Designing a nanobody against a Bacillus piscicola DUF2922 protein

How does a binder cover a surface where greasy side chains lie beside acidic ones and a histidine? Burying hydrocarbon is favorable, but polar groups stripped of water need new partners. This site on the DUF2922 domain-containing protein of Bacillus piscicola poses both problems.

Target sequence: MPEKTLEMRFVNEEKRIVTIRLPSPKENITSQEVSAAMDELLTHSVFSGSASVLASKEGARIVSRAVDPIPLS

Starting nanobody: QVQLQESGGGLVQAGGSLRLSCAASGTSISDRSSGWYRQAPGKERELVASILSIGLPLYADSVKGRFTISRDNAKNTVYLQMNSLKPEDTAVYYCAVLKGPGLMFDEENDYWGQGTQVTVSS

Here is the predicted structure of the unmutated complex.
């Protein structure tokens, strides 16, 4: 089974890309759910006083990895 | 009608552990953000941990590595495992569930429990 990770990308106040990753996202995750979660992360970043203050959403993607082992004898 | 019922608070010595539970009824927690806030006397209510609608946990820096938030969607319950407790963790702990996506927790507009006291003695 492919291993999936949701990657959520932001631009911080220093104009650098910050990626927050969620392993094993739910199967039917929608763009609306992802966008809403990214809005929450923007809000929490401001409130937490985090050193990496997030300024805006840049994008999101699902990354899938499949591993096919090669048997060795 | 939405109700949030907190349990698991109490008195514990420093270094001890507690597990808080927040059982929700009248709404599903599986598609919305929920979390734990705390308020010590004379201080503002502060976020301790949240689990976003998509399942991502977030923690305040003061509790990272000591506290773990989780949820059980089948039981419609959010948990906060608190380890290595310090006297500074003494507060009333509130469960909150966000009504809509992408919104900050708001005492007037979101769902809140009545709070459970956690007291950590030295």
């Amino acid at each position: 089974m492919p291993e999936k990770t949701l990657e959520m990308r932001f631009v911080n106040e220093e104009k650098r890309i910050v990626t927050i990753r969620l392993p094993s996202p739910k199967e039917n995750i929608t763009s609306q759910e992802v966008s809403a979660a990214m809005d929450e992360l923007l809000t929490h970043s401001v409130f937490s006083g985090s050193a990496s203050v997030l300024a805006s959403k840049e994008g999101a993607r699902i990354v899938s990895r499949a591993v096919d082992p090669i048997p060795l004898s | 009608q939405v109700q949030l019922q907190e349990s698991g608070g109490g008195l514990v010595q420093a270094g001890g552990s507690l597990r808080l539970s927040c059982a929700a009824s009248g709404t599903s927690i599986s598609d919305r953000s929920s979390g734990w806030y705390r308020q010590a006397p004379g201080k503002e209510r502060e976020l301790v941990a949240s689990i976003l609608s998509i399942g991502l946990p977030l923690y305040a820096d003061s509790v990272k590595g000591r506290f773990t938030i989780s949820r059980d969607n089948a039981k419609n319950t959010v948990y906060l495992q608190m380890n290595s407790l310090k006297p500074e963790d003494t507060a009333v702990y509130y469960c909150a569930v966000l009504k809509g996506p992408g919104l900050m927790f708001d005492e007037e507009n979101d769902y809140w429990g009545q709070g459970t006291q956690v007291t950590v003695s030295s």

All structures and outcomes here are a model's predictions, plausible but untested by experiment. Numbering runs sequentially along each chain rather than by an antibody scheme. Residues belong to the binder unless marked as the target's, and each variant is made from the incumbent, the best design so far.

1. In CDR2, L52 rests on target E40 and L41, and L58 on target L41 and H44. What is the expected outcome of L52T/L58I? Probably diminished binding. The model finds no reliable pose, perhaps because beta-branched side chains fit this surface less well than leucines.

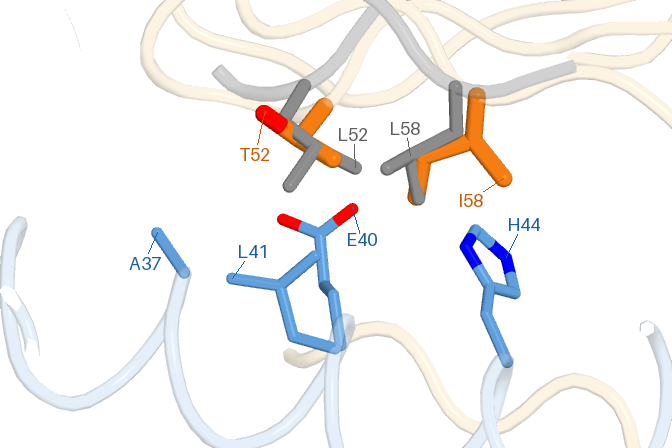
L52T/L58I near target A37, E40, L41 and H44, with old side chains gray, new ones orange and target residues blue. Dashes in these pictures mark polar contacts in a single prediction; the text follows the consensus of the predictions, so the two can differ.

2. In CDR3, G102 grazes target A36, D39 and E40, while M104 lies against target T43. Which should bind more strongly, G102P/M104S or the incumbent? They look about equivalent, so the incumbent stays. P102 sits on target A36 and E40, and L58 reaches target F47, possibly offsetting the contact lost at S104.

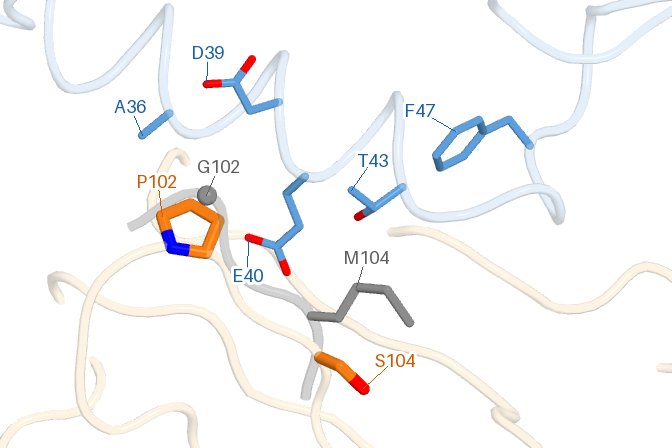
G102P/M104S near target A36, D39, E40, T43 and F47.

3. L52 contacts target E40 and L41, and L56, also in CDR2, covers target I20, L22 and L41. Is L52D/L56N a gain-of-binding variant? No, it is predicted to lose binding. No dependable pose emerges. Polar groups likely suit this greasy patch poorly, and aspartate may repel target E40.

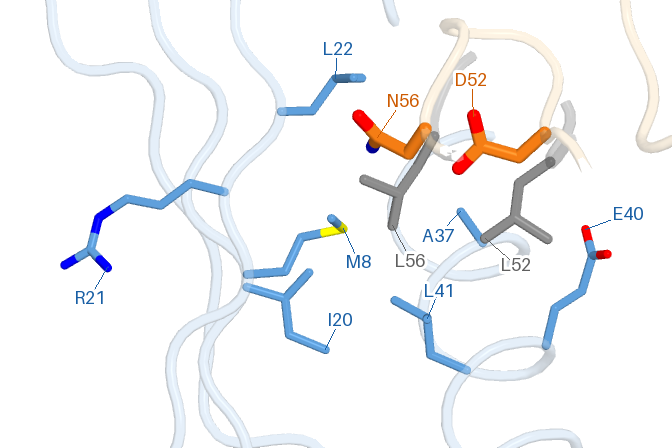
L52D/L56N laid onto the earlier pose, near target I20, L22, E40 and L41.

4. S33 in CDR1 hydrogen-bonds to target E40, and M104 touches target T43. Briefly, what should S33A/M104R do? It is expected to enhance binding and becomes the incumbent. A33 only brushes target E40, which gains a hydrogen bond from the S53 backbone. R104 retains target T43, while L56 leaves target I20. The new bond, or positive charge near an acidic helix, may explain the gain.

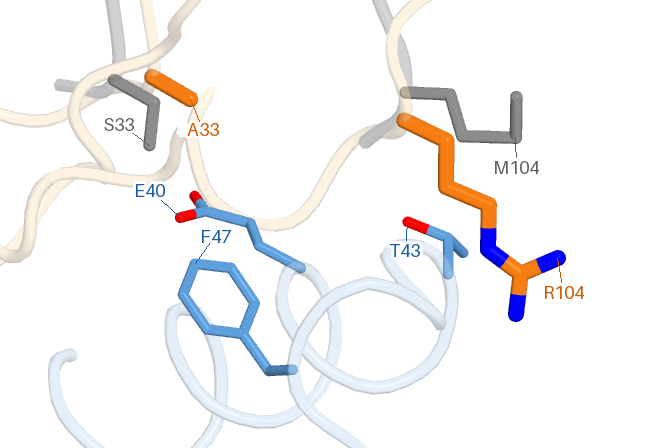
S33A/M104R near target E40, T43 and F47.

5. CDR1 residues S28, I29 and D31 make no lasting target contact. Does S28T/I29V/D31N give a better or a worse binder? A better one, the model predicts, and all three replacements are kept. Only N31 reaches the target, skimming its K26 and E33. Removing negative charge near that glutamate may help, though the contacts explain little.

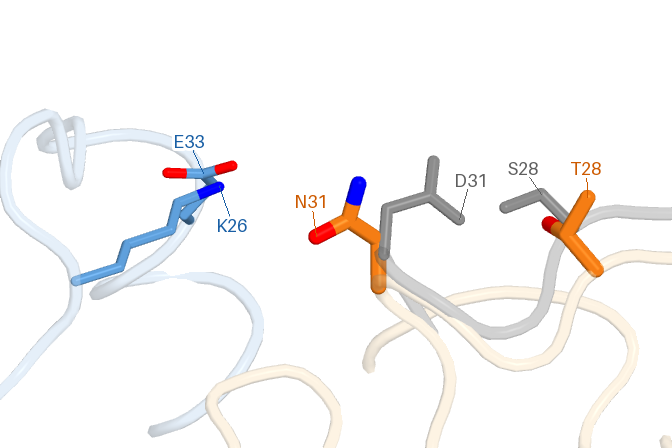
S28T and D31N, with target K26 and E33.

6. L52 meets target E40 and L41, I54 in CDR2 nestles among target M8, L22, I29 and A37, and L103 in CDR3 grazes target T43 and H44. What outcome is expected of L52S/I54L/L103D? Probably weaker binding. S52 merely brushes target E40, D103 has no stable partner, and L54 contacts target I29, E33 and A37. Lost hydrophobic burial plausibly outweighs new packing of A33 on target E40 and L56 on target I20.

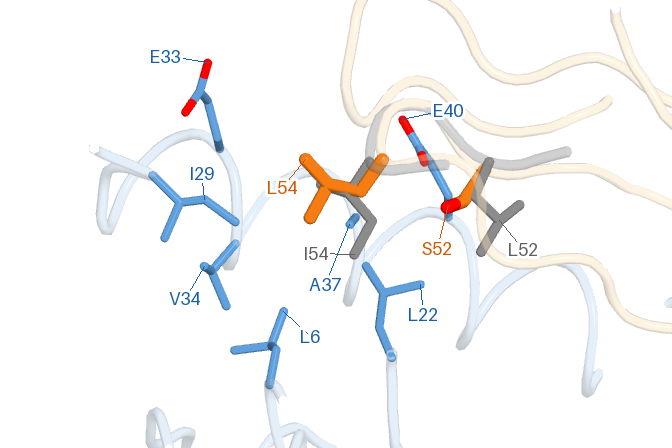
L52S and I54L near target L22, I29, E33, A37 and E40.

7. N31 skims target K26 and E33, and the G102 backbone hydrogen-bonds to target E40. Which binds more strongly, N31K/G102K or the incumbent? The incumbent, by prediction. K31 loses touch and K102 only grazes target T43. L103 gains that threonine, but I54 leaves target I29 and F105 leaves target H44. Extra positive charge apparently cannot replace the lost bond and packing.

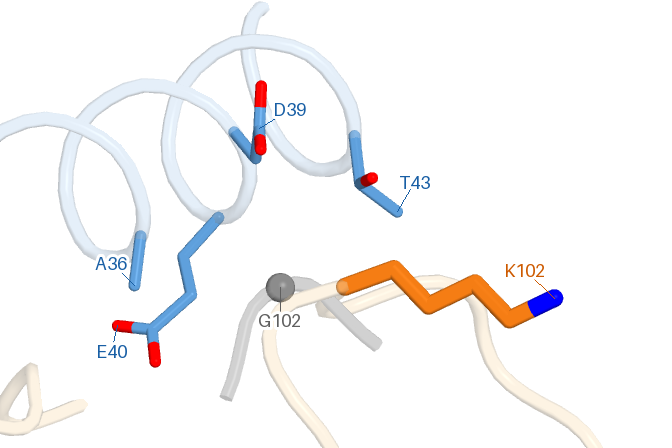
G102K near target A36, D39, E40 and T43.

8. S53 in CDR2 hydrogen-bonds to target E40 through both backbone and side chain, while F105 in CDR3 leans on target H44. Should S53D/F105I count as a gain? No, predicted binding falls sharply. There is no convincing pose. Aspartate likely puts a repelling charge where a hydrogen-bond donor was, and losing the aromatic ring may add to the cost.

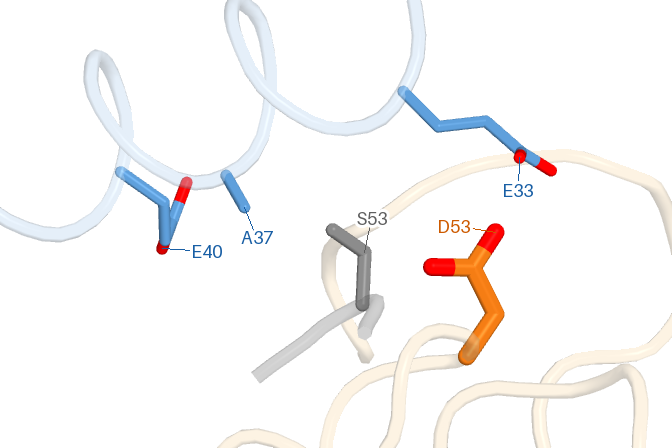
S53D near target E33, A37 and E40.

9. S53 and G102 both bond to target E40, and R104 rests on target T43. In short, what is the effect of S53I/G102D/R104K? It is expected to diminish binding greatly. The model cannot place the binder with confidence. Removing a hydroxyl and adding an acid around the same glutamate are plausible causes.

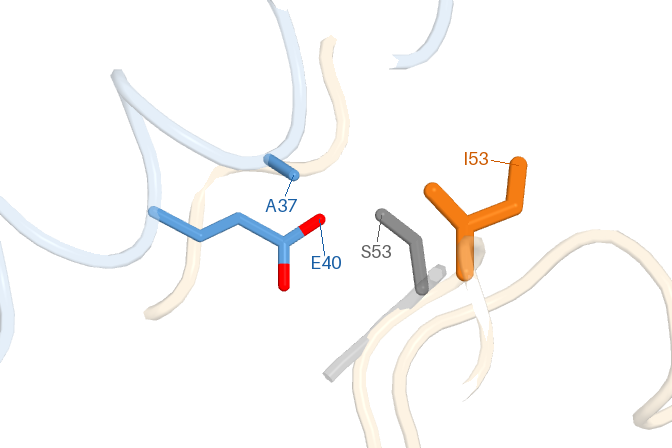
S53I near target A37 and E40.

10. N31 lightly touches target K26 and E33, whereas L98 in CDR3 has no regular target partner. Is N31V/L98S better or worse? It is modelled as a worse binder. Neither new residue engages the target. L52 gains target A37 and L56 gains target I20, but S53 and G102 lose their bonds to target E40, suggesting an indirect change in loop positioning.

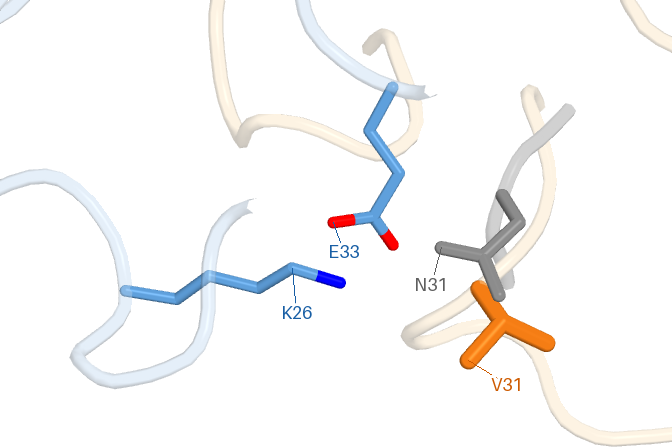
N31V, with target K26 and E33.

11. G55 in CDR2 brushes target L22, and D110 in CDR3 has no persistent contact. What is expected of G55A/D110Q? Probably much improved binding, making this the incumbent. Neither new residue holds the target, yet A33 settles on target E40, L58 on target V46 and R104 on target L42, while L56 leaves target L41. Alanine may stiffen CDR2, and glutamine may ease repulsion from the acidic site, but their contributions cannot be separated.

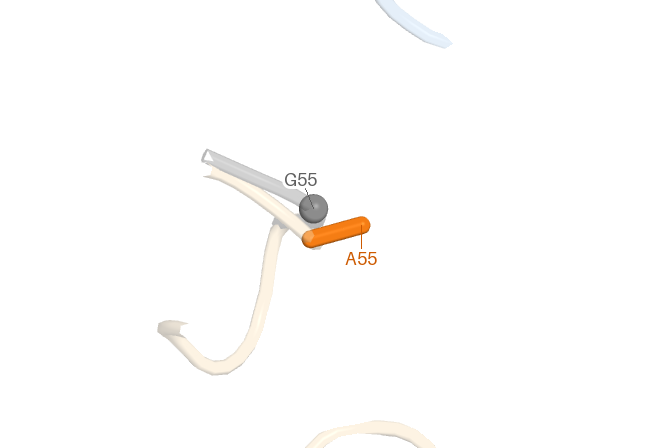
G55A, with no target residue close enough to draw.

12. A33, L56 and R104 lie against target E40, L22 and L42, respectively. How does A33T/L56F/R104T rank against the incumbent? The incumbent is predicted to bind far more strongly. T33 bonds to target E40 and F56 spans target I20, L22 and L41, but T104 only grazes target T43. Framework L47 and CDR2 S50 lose target H44, and L58 loses target V46. Local gains seem to cost the fit along the target's loop.

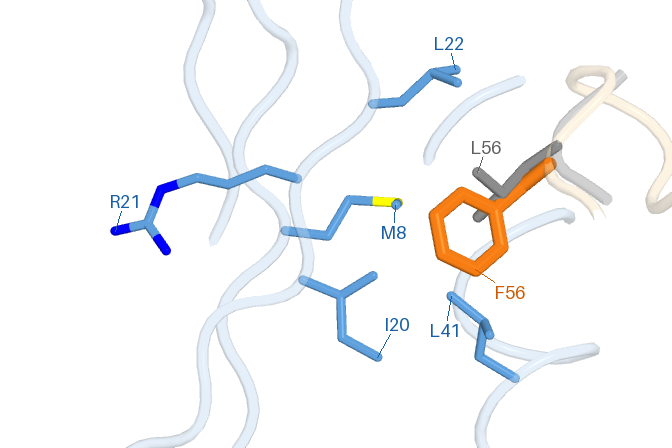
L56F near target M8, I20, L22 and L41.

13. A33 touches target E40, to which S53 hydrogen-bonds. Does A33H/S53N gain binding? No, the computed loss is large. H33 still touches that glutamate, but N53 turns to the backbone of target E33 and lies against target A37. S50 and G102 also lose their hydrogen bonds. Despite added packing by L52 and L56, the larger residues probably disrupt the polar network.

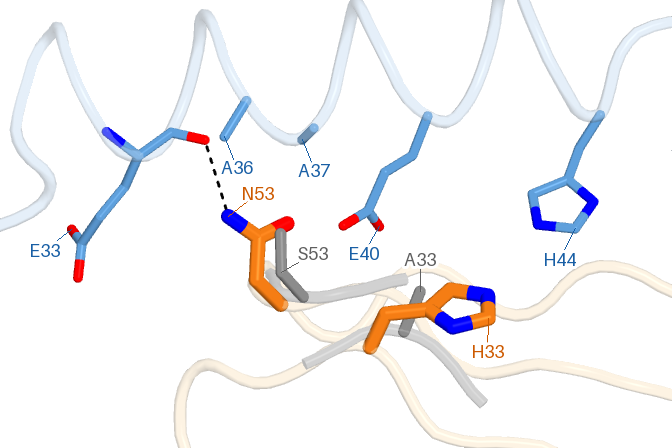
A33H/S53N near target E33, A37, E40 and H44.

14. L52 contacts target L41, and I54 sits among target M8, L22, I29, E33 and A37. Briefly, what should L52H/I54K do? It is expected to weaken binding severely. No trustworthy pose results, likely because polar or charged groups are costly to bury in largely nonpolar surroundings.

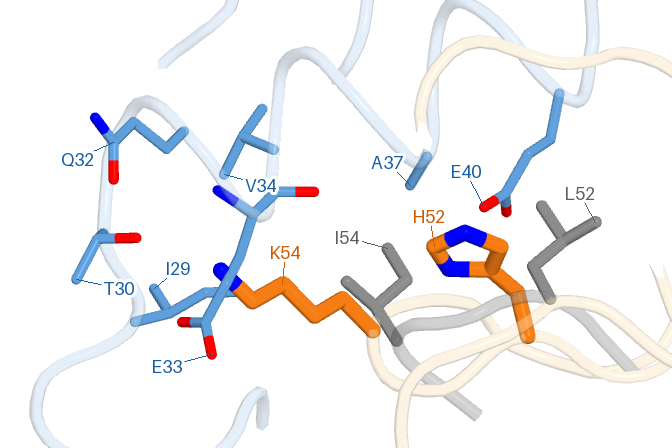
L52H/I54K laid onto the earlier pose, near target I29, E33, A37 and E40.

15. A33 and S53 engage target E40, while P101 in CDR3 skims target A36 and E40. Does A33T/S53R/P101L make a better or a worse binder? Far worse, by prediction. T33 bonds to target E40, but R53 and L101 find no stable partner, G102 loses its bond, and contacts with target L42 and V46 vanish. Arginine may be too long to replace serine, however suitable its charge.

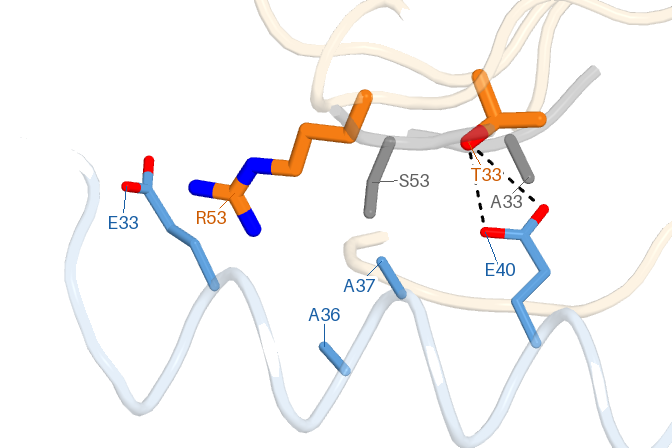
A33T and S53R near target E33, A36, A37 and E40.

16. A33 rests on target E40 and R104 on target L42. What is expected of A33S/R104M, which restores the starting residues? Probably greatly diminished binding. The pose shifts: S33 makes no lasting contact, and M104 lies on target E40 and bonds to it through its backbone. L47 and S50 lose target H44, while L52 trades target L41 for target A37 and E40. This supports the pair from variant 4 without showing which member matters.

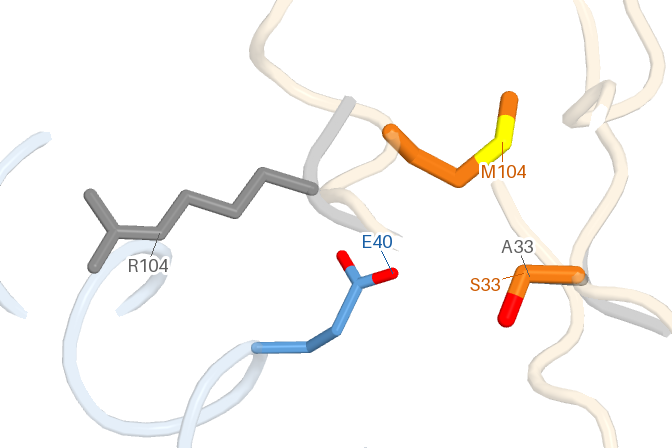
A33S/R104M near target E40, with the old binder laid onto the new pose.

17. A33 contacts target E40, and L103 brushes target D39 and E40. Is A33L/L103F a gain-of-binding variant? No, modelled binding drops steeply. L33 covers target E40 and H44, F103 covers target D39 and E40, and L56 regains target L41. However, the G102 bond and contacts with target L42 and V46 disappear, suggesting that added bulk displaces better interactions.

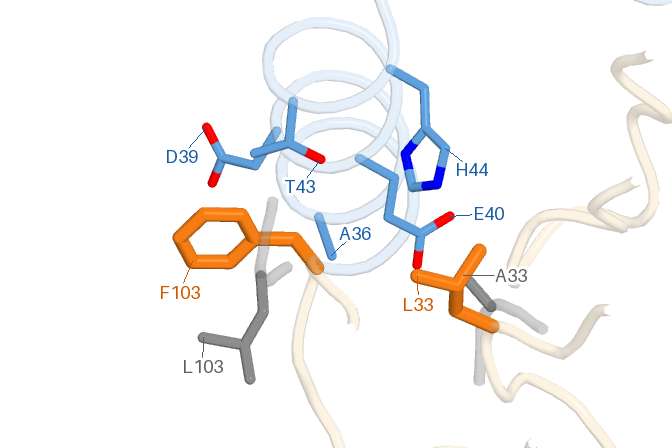
A33L/L103F near target D39, E40, T43 and H44.

The best design is variant 11, which carries S28T/I29V/D31N/S33A/G55A/M104R/D110Q. It is predicted to bind far better than the start, with a confidently modelled interface.

Final sequence: QVQLQESGGGLVQAGGSLRLSCAASGTTVSNRASGWYRQAPGKERELVASILSIALPLYADSVKGRFTISRDNAKNTVYLQMNSLKPEDTAVYYCAVLKGPGLRFDEENQYWGQGTQVTVSS

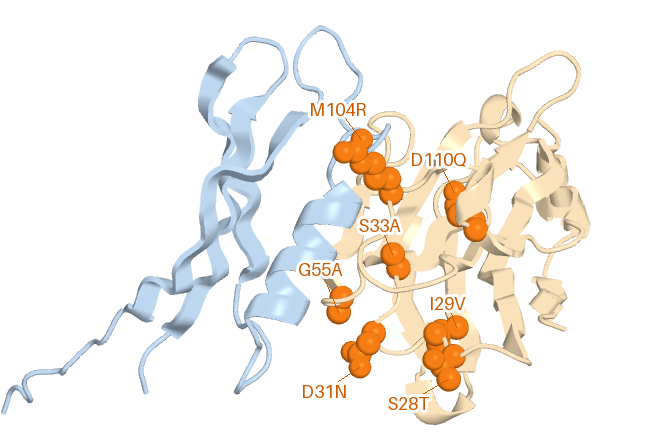
The final complex, with the target pale blue, the binder pale orange and side chains that differ from the start as orange spheres.

What does this target want? Replacements always come in groups here, so single-position preferences are inferences. The predictions favor an aliphatic CDR2: I54 among target M8, L22, I29 and A37, L52 on target L41, L56 on target L22, and L58 on target L41, H44 and V46. Around target E40 they favor small residues, with S53 and the G102 backbone donating hydrogen bonds and A33 alongside. Target H44 takes packing from L47 and F105 and a hydrogen bond from S50, while the long R104 reaches target L42.

At the periphery, the predictions favor designs with A55 and with neutral amides replacing acids at 31 and 110. They disfavor polar residues on the hydrophobic patch, acids or bulk crowding target E40, and extra contacts bought at the expense of the existing hydrogen bonds.